Q: The target is a SUKH-4 family immunity protein from Streptomyces: MSSAEDYEISFGLPAEFDDGYVWRRAVQESQGWKFPEGVEALIKIGNFPISAVVIDPATGIVYQYTDASMEAIPVHADVSSLAKTIGSFVAYVENYTRADDDEDVEYARRKREVDAIHDAIRLVDPLPFAHECSEWVEMSDNLEGGIYT

The starting design is an 82-residue minibinder: MSYEEIIEALIELLEEYMEEEVDEEDKEDFQTIYDAIKAALEDDNDEELIKLLIEIGRKFPKAIDIAIAIIQYVRQRRKRRR

Co-folded model of the target and the binder:
């Protein structure tokens, strides 16, 4: 896949979320990656905090990959699912307003609201929160804890 | 690198951030939370470690990416150990 085609695959994605630390769109091709057995090449389209976000061009499936685990974990059925998930969390963070001084109350509210986001995304894609090591799971835990708000 | 080596390197980067980027008037407050982070790491108290990393990211927003990275590696290390 050419550099122009790689750019076009990522074109509709937000450029970044939370100053690029939750999500950052890539502008360069994948190279030198170690891939799981049976996957010929993956195209880097962005970053999560500790993983590269890559797409299998043959299937459209989006994976996360990190050298620490040497494992490509499927996290989205396609880039549309990725875009919806980024957009859902961006909207939540941007519209969040603290309603109560009691942190236990705020934690419980954030948890309910994050659970609702999970439910909505699961309606269109079972992958984002399925694997325990998904960075969406970890970022959801952090959001419930209040780091992004 | 192992999860442990990456976490230690990021803790060192957090200290380097304090020395280079935190205003002098805030360094004592940062140091206090940082010392508690180091103590929680030594005690292998992941729950306390994560709470302190959230706190330091909230109070010092320019350190938030380092704090998030440490939290993510700590949580994934915990899951891999099971």

Where do the two meet?

A: Mostly along the binder's fourth helix. Its Ile64, Ile68 and Tyr73 lie against a nonpolar surface formed by target Pro49, Ile50, Ile147 and Tyr148. Binder Gln72, Arg75, Gln76 and Lys79 gather around target Glu138, and binder Arg80 pairs with target Glu71. All structures and binding outcomes here are computed predictions, not measurements.

Q: With that design as the template, which way does predicted binding move with D65I?

A: Sharply downward, so the template stays. Binder Asp65, in helix 4, has no steady target contact, yet with isoleucine there the binder cannot be placed with confidence. The substitution trades a charge for a branched hydrocarbon, but the contacts do not explain the loss.

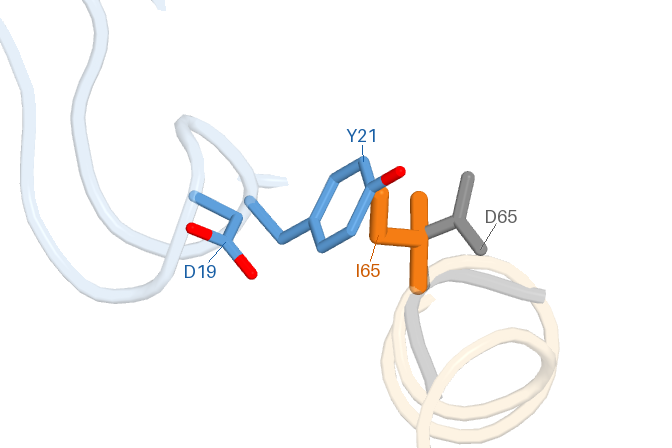
D65I is overlaid on the template's pose, with the old side chain gray, the new one orange, and target Asp19 and Tyr21 blue. Each close-up shows one of several predicted models, with close polar atoms joined by dashes; the description keeps to bonds found in a majority of the models.

Q: Is E47D predicted to enhance affinity, reduce it or be neutral?

A: To enhance it, and this mutant becomes the template. The side chain, in binder helix 3, keeps its charge and shortens by one carbon. Neither version makes steady contact with the target, and binder Ile68 loses its packing against target Tyr148, so the gain has no evident source at the interface.

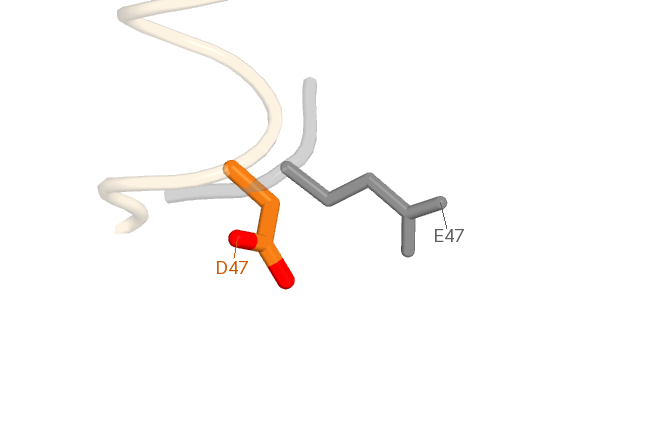
E47D is shown with no target residue near enough to draw.

Q: How does predicted affinity change with Q72N?

A: It falls steeply, and Gln72 is kept. This binder glutamine rests against target Pro49, Ile50 and Glu138 while hydrogen bonding to Glu135 and Asn142. The mutant has no reliable pose. Asparagine offers the same amide on a shorter stem, which suggests that reach matters here.

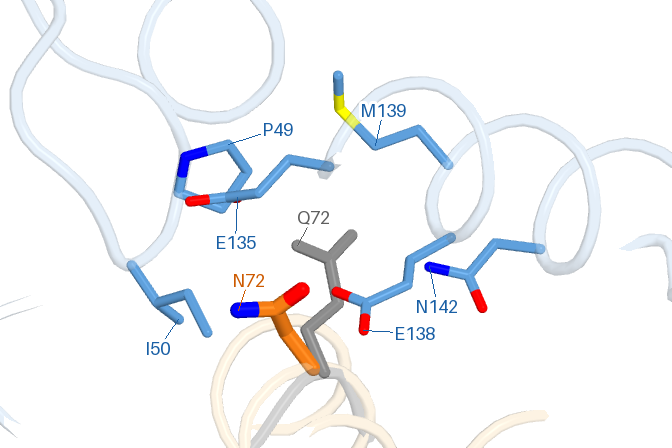
Q72N is overlaid on the template's pose among target Pro49, Ile50, Glu135, Glu138 and Asn142.

Q: What is the expected consequence of R75A/Q76S/R80Q for binding?

A: Greatly reduced binding, so none is carried forward. In the template, binder Arg75 hydrogen bonds to target Asn142 and the Glu138 backbone, binder Gln76 bonds to the target Cys133 backbone, and binder Arg80 forms a salt bridge with target Glu71. The mutant finds no convincing placement. Shorter side chains and two fewer positive charges probably suit this acidic patch poorly, though no one substitution can be blamed.

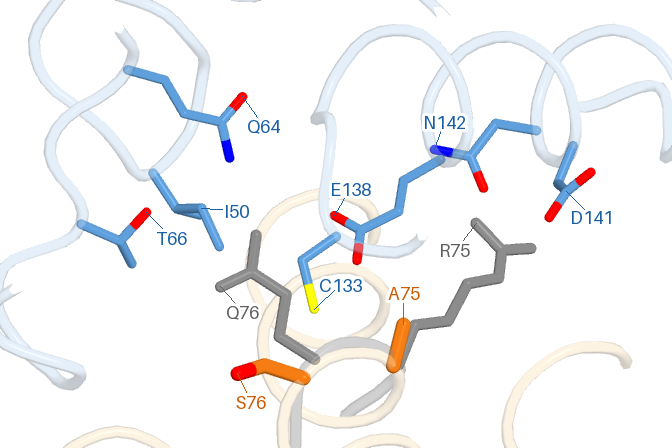
R75A and Q76S are overlaid on the template's pose near target Ile50, Cys133, Glu138 and Asn142.

Q: In which direction does A69V take modelled binding?

A: Far downward, and the template is unchanged. Binder Ala69 only grazes target Ile50, whereas the larger valine packs against Pro49. An added nonpolar contact would ordinarily look helpful, so the contacts leave this result unexplained.

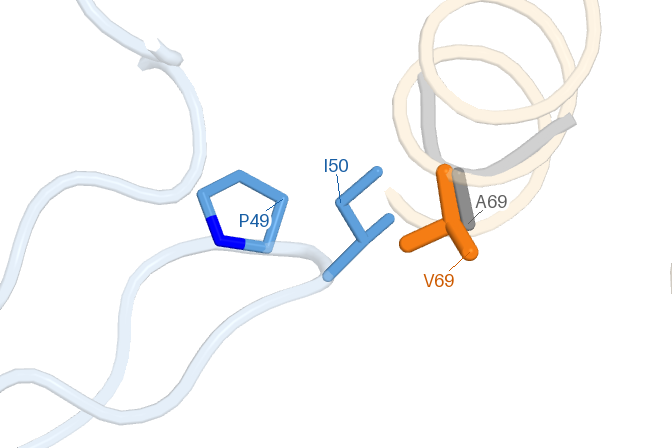
A69V is shown beside target Pro49 and Ile50.

Q: How would you classify the predicted effect of I64R/D65E/A69V?

A: Affinity-enhancing, and all three enter the template. Binder Arg64 packs against target Ile147 and Tyr148 as isoleucine does, and adds a hydrogen bond to the Ile147 backbone. Binder Glu65 brushes target Tyr21 where aspartate brushes Ile9 and Ser10, and binder Val69 meets both Pro49 and Ile50. Meanwhile binder Arg58 gives up its contacts with target Gly146 and trades a hydrogen bond to Thr149 for packing. Since A69V alone does badly, its companions apparently offset it or change how it fits, but their shares cannot be separated.

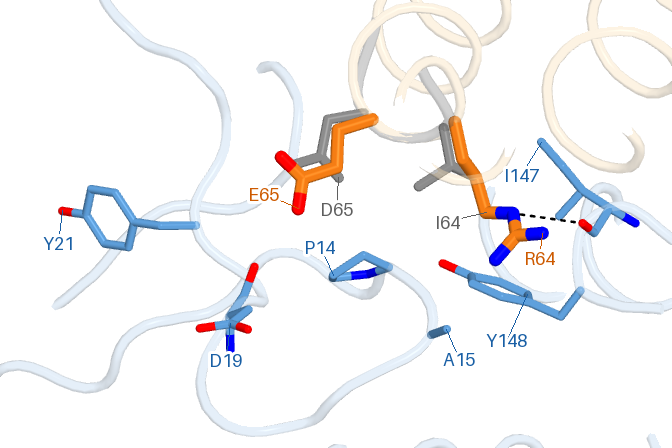
I64R and D65E are shown near target Tyr21, Ile147 and Tyr148, with the old binder laid onto the new pose.

Q: Describe what R58F/R64M/R75V does to predicted affinity.

A: It drops a long way, so the three arginines stay. Binder Arg58 lies against target Ile147 and Thr149, Arg64 bonds to the target backbone at Ile147, and Arg75 engages target Glu138, Asp141 and Asn142. With all three nonpolar, no dependable pose emerges. Lost hydrogen bonding and charge pairing are plausible causes.

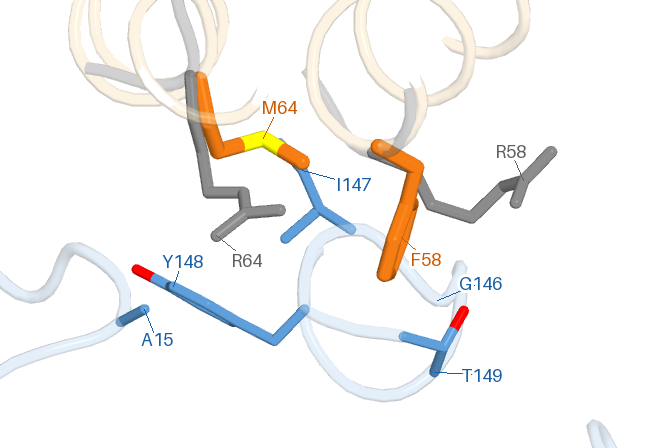
R58F and R64M are overlaid on the template's pose beside target Gly146, Ile147, Tyr148 and Thr149.

Q: Sum up the computed effect of I68T.

A: Reduced binding, and Ile68 remains. This binder isoleucine spans target Pro49 and Ile147, while threonine keeps only Pro49. A smaller, more polar side chain seems less able to bridge these two nonpolar residues.

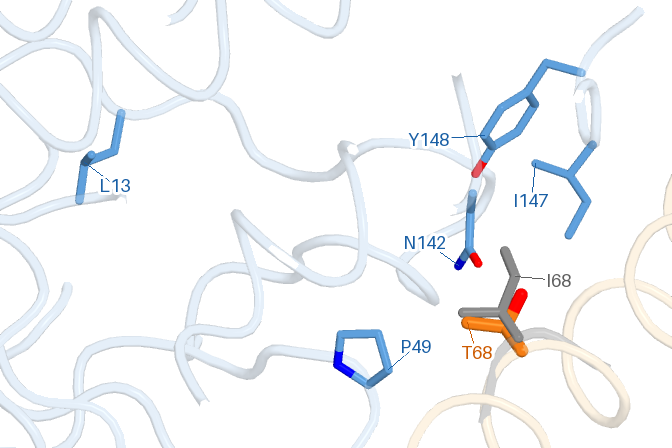
I68T is shown with target Leu13, Pro49, Asn142, Ile147 and Tyr148.

Q: Where does predicted binding go with R58I/E65D/R75K?

A: Steeply down, leaving the template as it is. The mutant cannot be positioned reliably. The substitutions replace binder Arg58 against target Ile147 and Thr149, Glu65 at the edge of target Tyr21, and Arg75 at target Glu138, Asp141 and Asn142. Lysine keeps the charge but lacks arginine's broad guanidinium group, which can bond to several partners at once. That may contribute, although R75K is not isolated here.

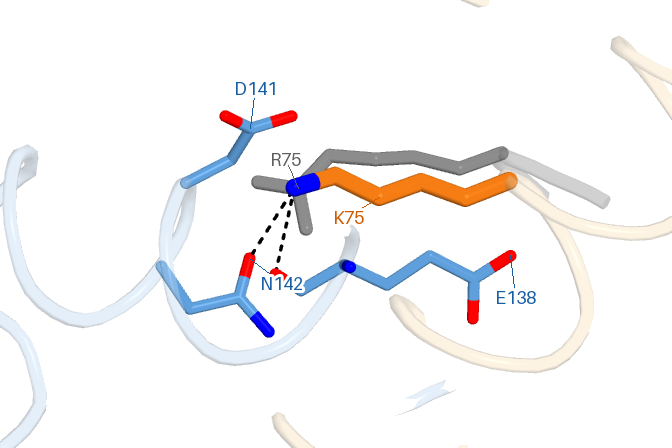
R75K is shown with target Glu138, Asp141 and Asn142.

Q: Do the predictions class R75N as enhancing, reducing or neutral?

A: Affinity-reducing, so Arg75 stays. Binder Asn75 still touches and hydrogen bonds to target Glu138, but the salt bridge, the packing against Asp141 and the bond to Asn142 all go. A short, neutral amide appears to do only part of arginine's job.

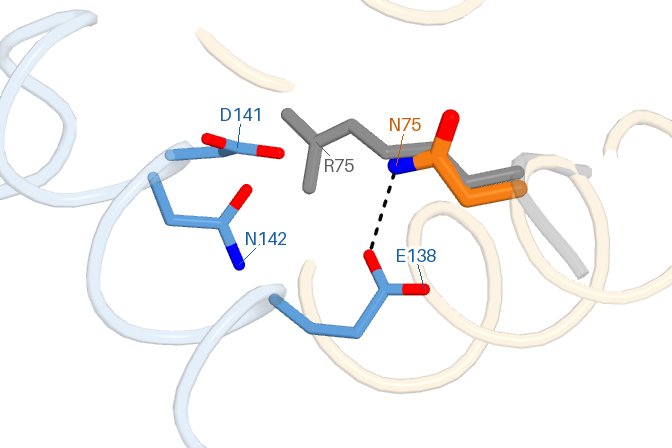
R75N is shown facing target Glu138, Asp141 and Asn142.

Q: What happens to computed affinity with R64L?

A: It falls heavily, and the template keeps Arg64. Leucine preserves the packing against target Ile147 and Tyr148, but its side chain cannot hydrogen bond to the Ile147 backbone. Binder Arg58 also leaves target Thr149 and comes near the like-charged Arg98. The inference is that, in this template, position 64 benefits from a polar tip as well as a nonpolar stem.

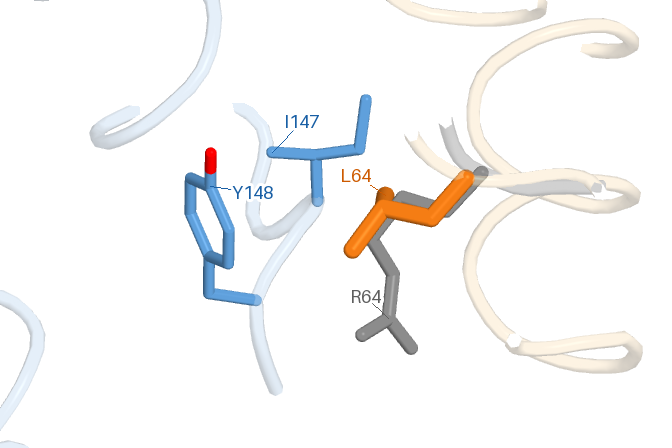
R64L is shown against target Ile147 and Tyr148, with the old binder laid onto the new pose.

Q: What does K79W mean for predicted binding?

A: Weaker binding, so it is not kept. Binder Lys79 forms a salt bridge with target Glu138 and a hydrogen bond to the Glu132 backbone. Tryptophan loses both, while retaining contact with target Glu132 and Cys133 and adding His131. The pose also shifts: binder Ile54 and Arg58 come off target Ile147, and Arg58 leaves Thr149 for a salt bridge with target Glu103 and a bond to the Gly145 backbone. The new contacts apparently do not repay the lost ones.

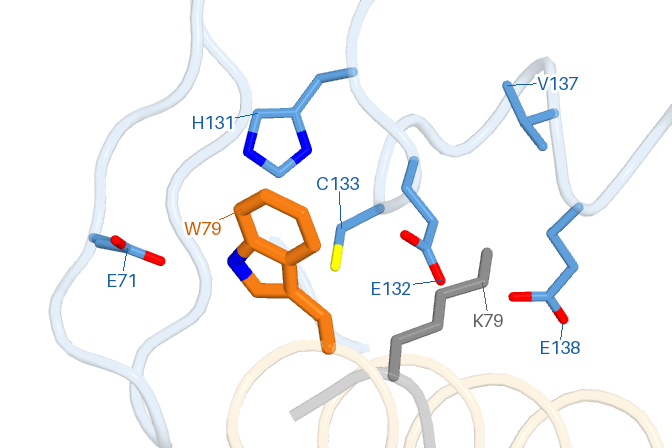
K79W is shown near target His131, Glu132, Cys133 and Glu138.

Q: Which way is binding expected to move with L10T?

A: Upward, making this mutant the template. Position 10, in binder helix 1, has no steady target contact as either leucine or the smaller, polar threonine. An indirect effect through the binder's own fold is possible, but the contacts offer no explanation.

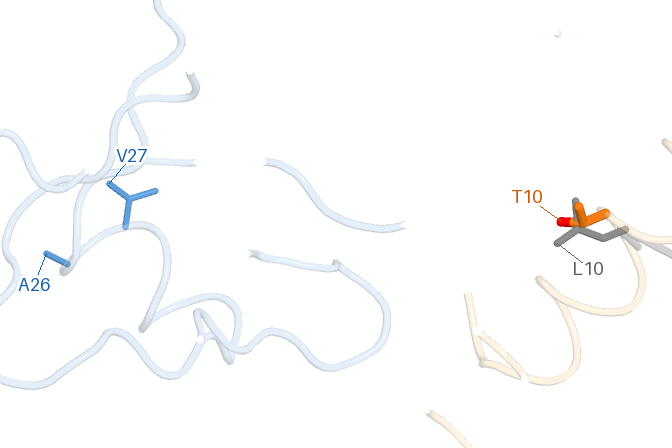
L10T is shown with target Ala26 and Val27.

Q: Into which class does Y3W fall for predicted affinity?

A: Affinity-reducing, and Tyr3 stays. This tyrosine in binder helix 1 rests on target Ala68, and tryptophan reaches Ser69 too. Binder Glu65 gains packing against target Tyr21, but binder Gln72 loses its hydrogen bonds to target Glu135 and Asn142. The bigger ring may gain contact at the edge at the expense of the centre.

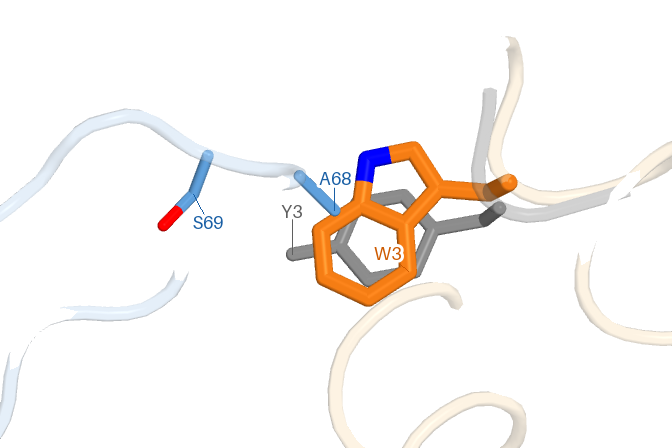
Y3W is shown beside target Ala68 and Ser69.

Q: How does predicted affinity respond to R58H/E65R/Q72V?

A: It falls, and the template stands. Binder His58 keeps the packing against target Ile147 and Thr149 and adds a bond to the Gly146 backbone. Binder Arg65, replacing a glutamate that skims target Glu8, packs and hydrogen bonds with Tyr21 but sits near the target's positive Arg24. Binder Val72 holds target Ile50 and Glu138 while losing Pro49 and both of glutamine's hydrogen bonds, and binder Val69 slips off Ile50. Those missing bonds echo Y3W, though any of the three substitutions could contribute.

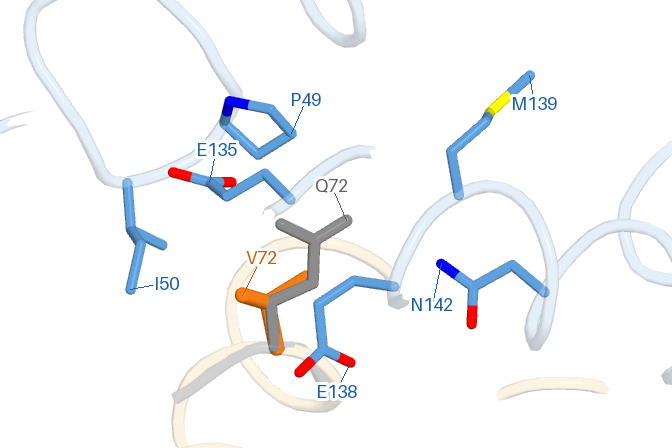
Q72V is shown among target Pro49, Ile50, Glu135, Glu138 and Asn142.

Q: Summarise the modelled consequence of R75H.

A: Much reduced binding, so arginine is retained. Histidine still touches target Glu138 and bonds to Asn142, but loses the salt bridge and backbone bond to Glu138, along with the Asp141 contact. Further off, binder Arg64 loses its Ile147 backbone bond and Tyr148 packing. Binder Arg58 leaves target Thr149 and pairs with Glu103, close to the target's like-charged Arg98 and Arg110. A shorter, mostly neutral ring at 75 seems to unsettle the wider interface.

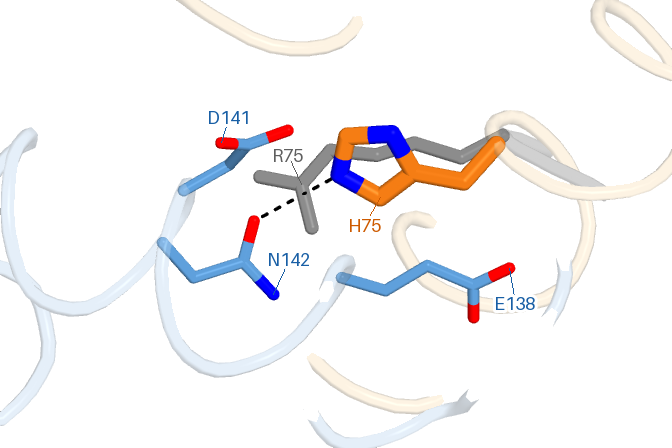
R75H is shown next to target Glu138, Asp141 and Asn142.

Q: Does predicted binding move up or down with I66Y?

A: It stays about level, and the template keeps Ile66. Although it sits in binder helix 4, this position makes no steady target contact with either side chain, which may be why the ring is tolerated. Binder Ile54 loses contact with target Gly145 at no clear cost.

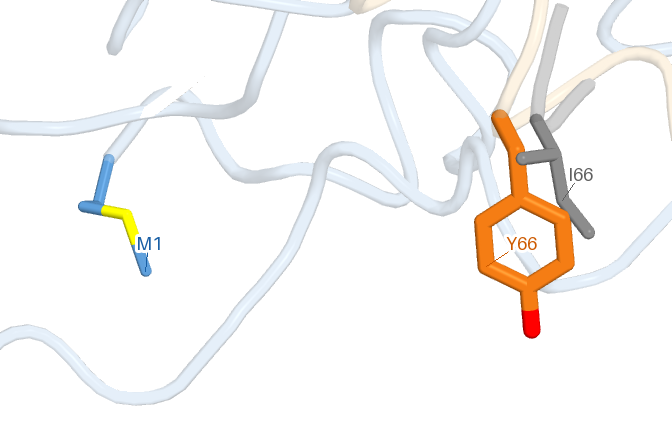
I66Y is shown with target Met1.

Q: Which design comes out best overall?

A: The one carrying L10T/E47D/I64R/D65E/A69V. It is predicted to bind far better than the starting design, and its interface is modelled with confidence.

Its sequence is: MSYEEIIEATIELLEEYMEEEVDEEDKEDFQTIYDAIKAALEDDNDDELIKLLIEIGRKFPKAREIAIVIIQYVRQRRKRRR

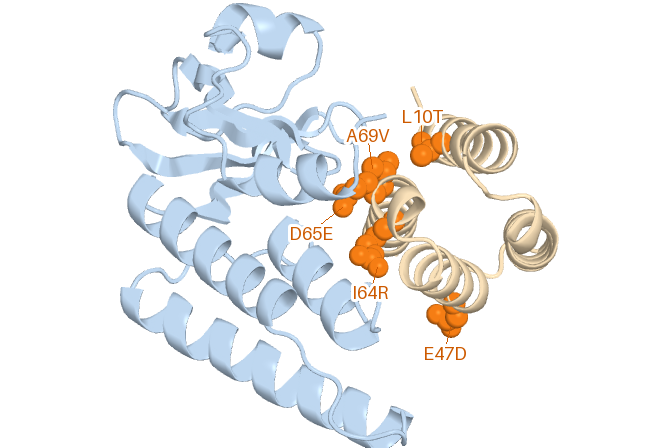
The whole final complex shows the target in pale blue and the binder in pale orange, with side chains that differ from the start as orange spheres.

Q: What does this target want from a binder?

A: The predictions favor a helix that brings long polar side chains to the acidic patch around target Glu138. On the binder, that means arginine at 75 for a salt bridge and several hydrogen bonds, glutamine at 72 to reach target Glu135 and Asn142, and lysine at 79 for a second salt bridge. Toward target Ile147, they favor isoleucine at binder position 68, bridging to Pro49, and arginine at 64, which combines packing with a backbone hydrogen bond. Binder Ile54, Arg58, Tyr73, Gln76 and Arg80 also make contact, though their individual worth is unresolved.

They disfavor shortening positions 72 and 75, a small polar residue at 68, leucine at 64, isoleucine at 65, and tryptophan at 3 or 79. Binder Val69 is favored only in company with Arg64 and Glu65, while Thr10 and Asp47 are favored without steady target contact, so added contact alone is a poor guide to predicted binding.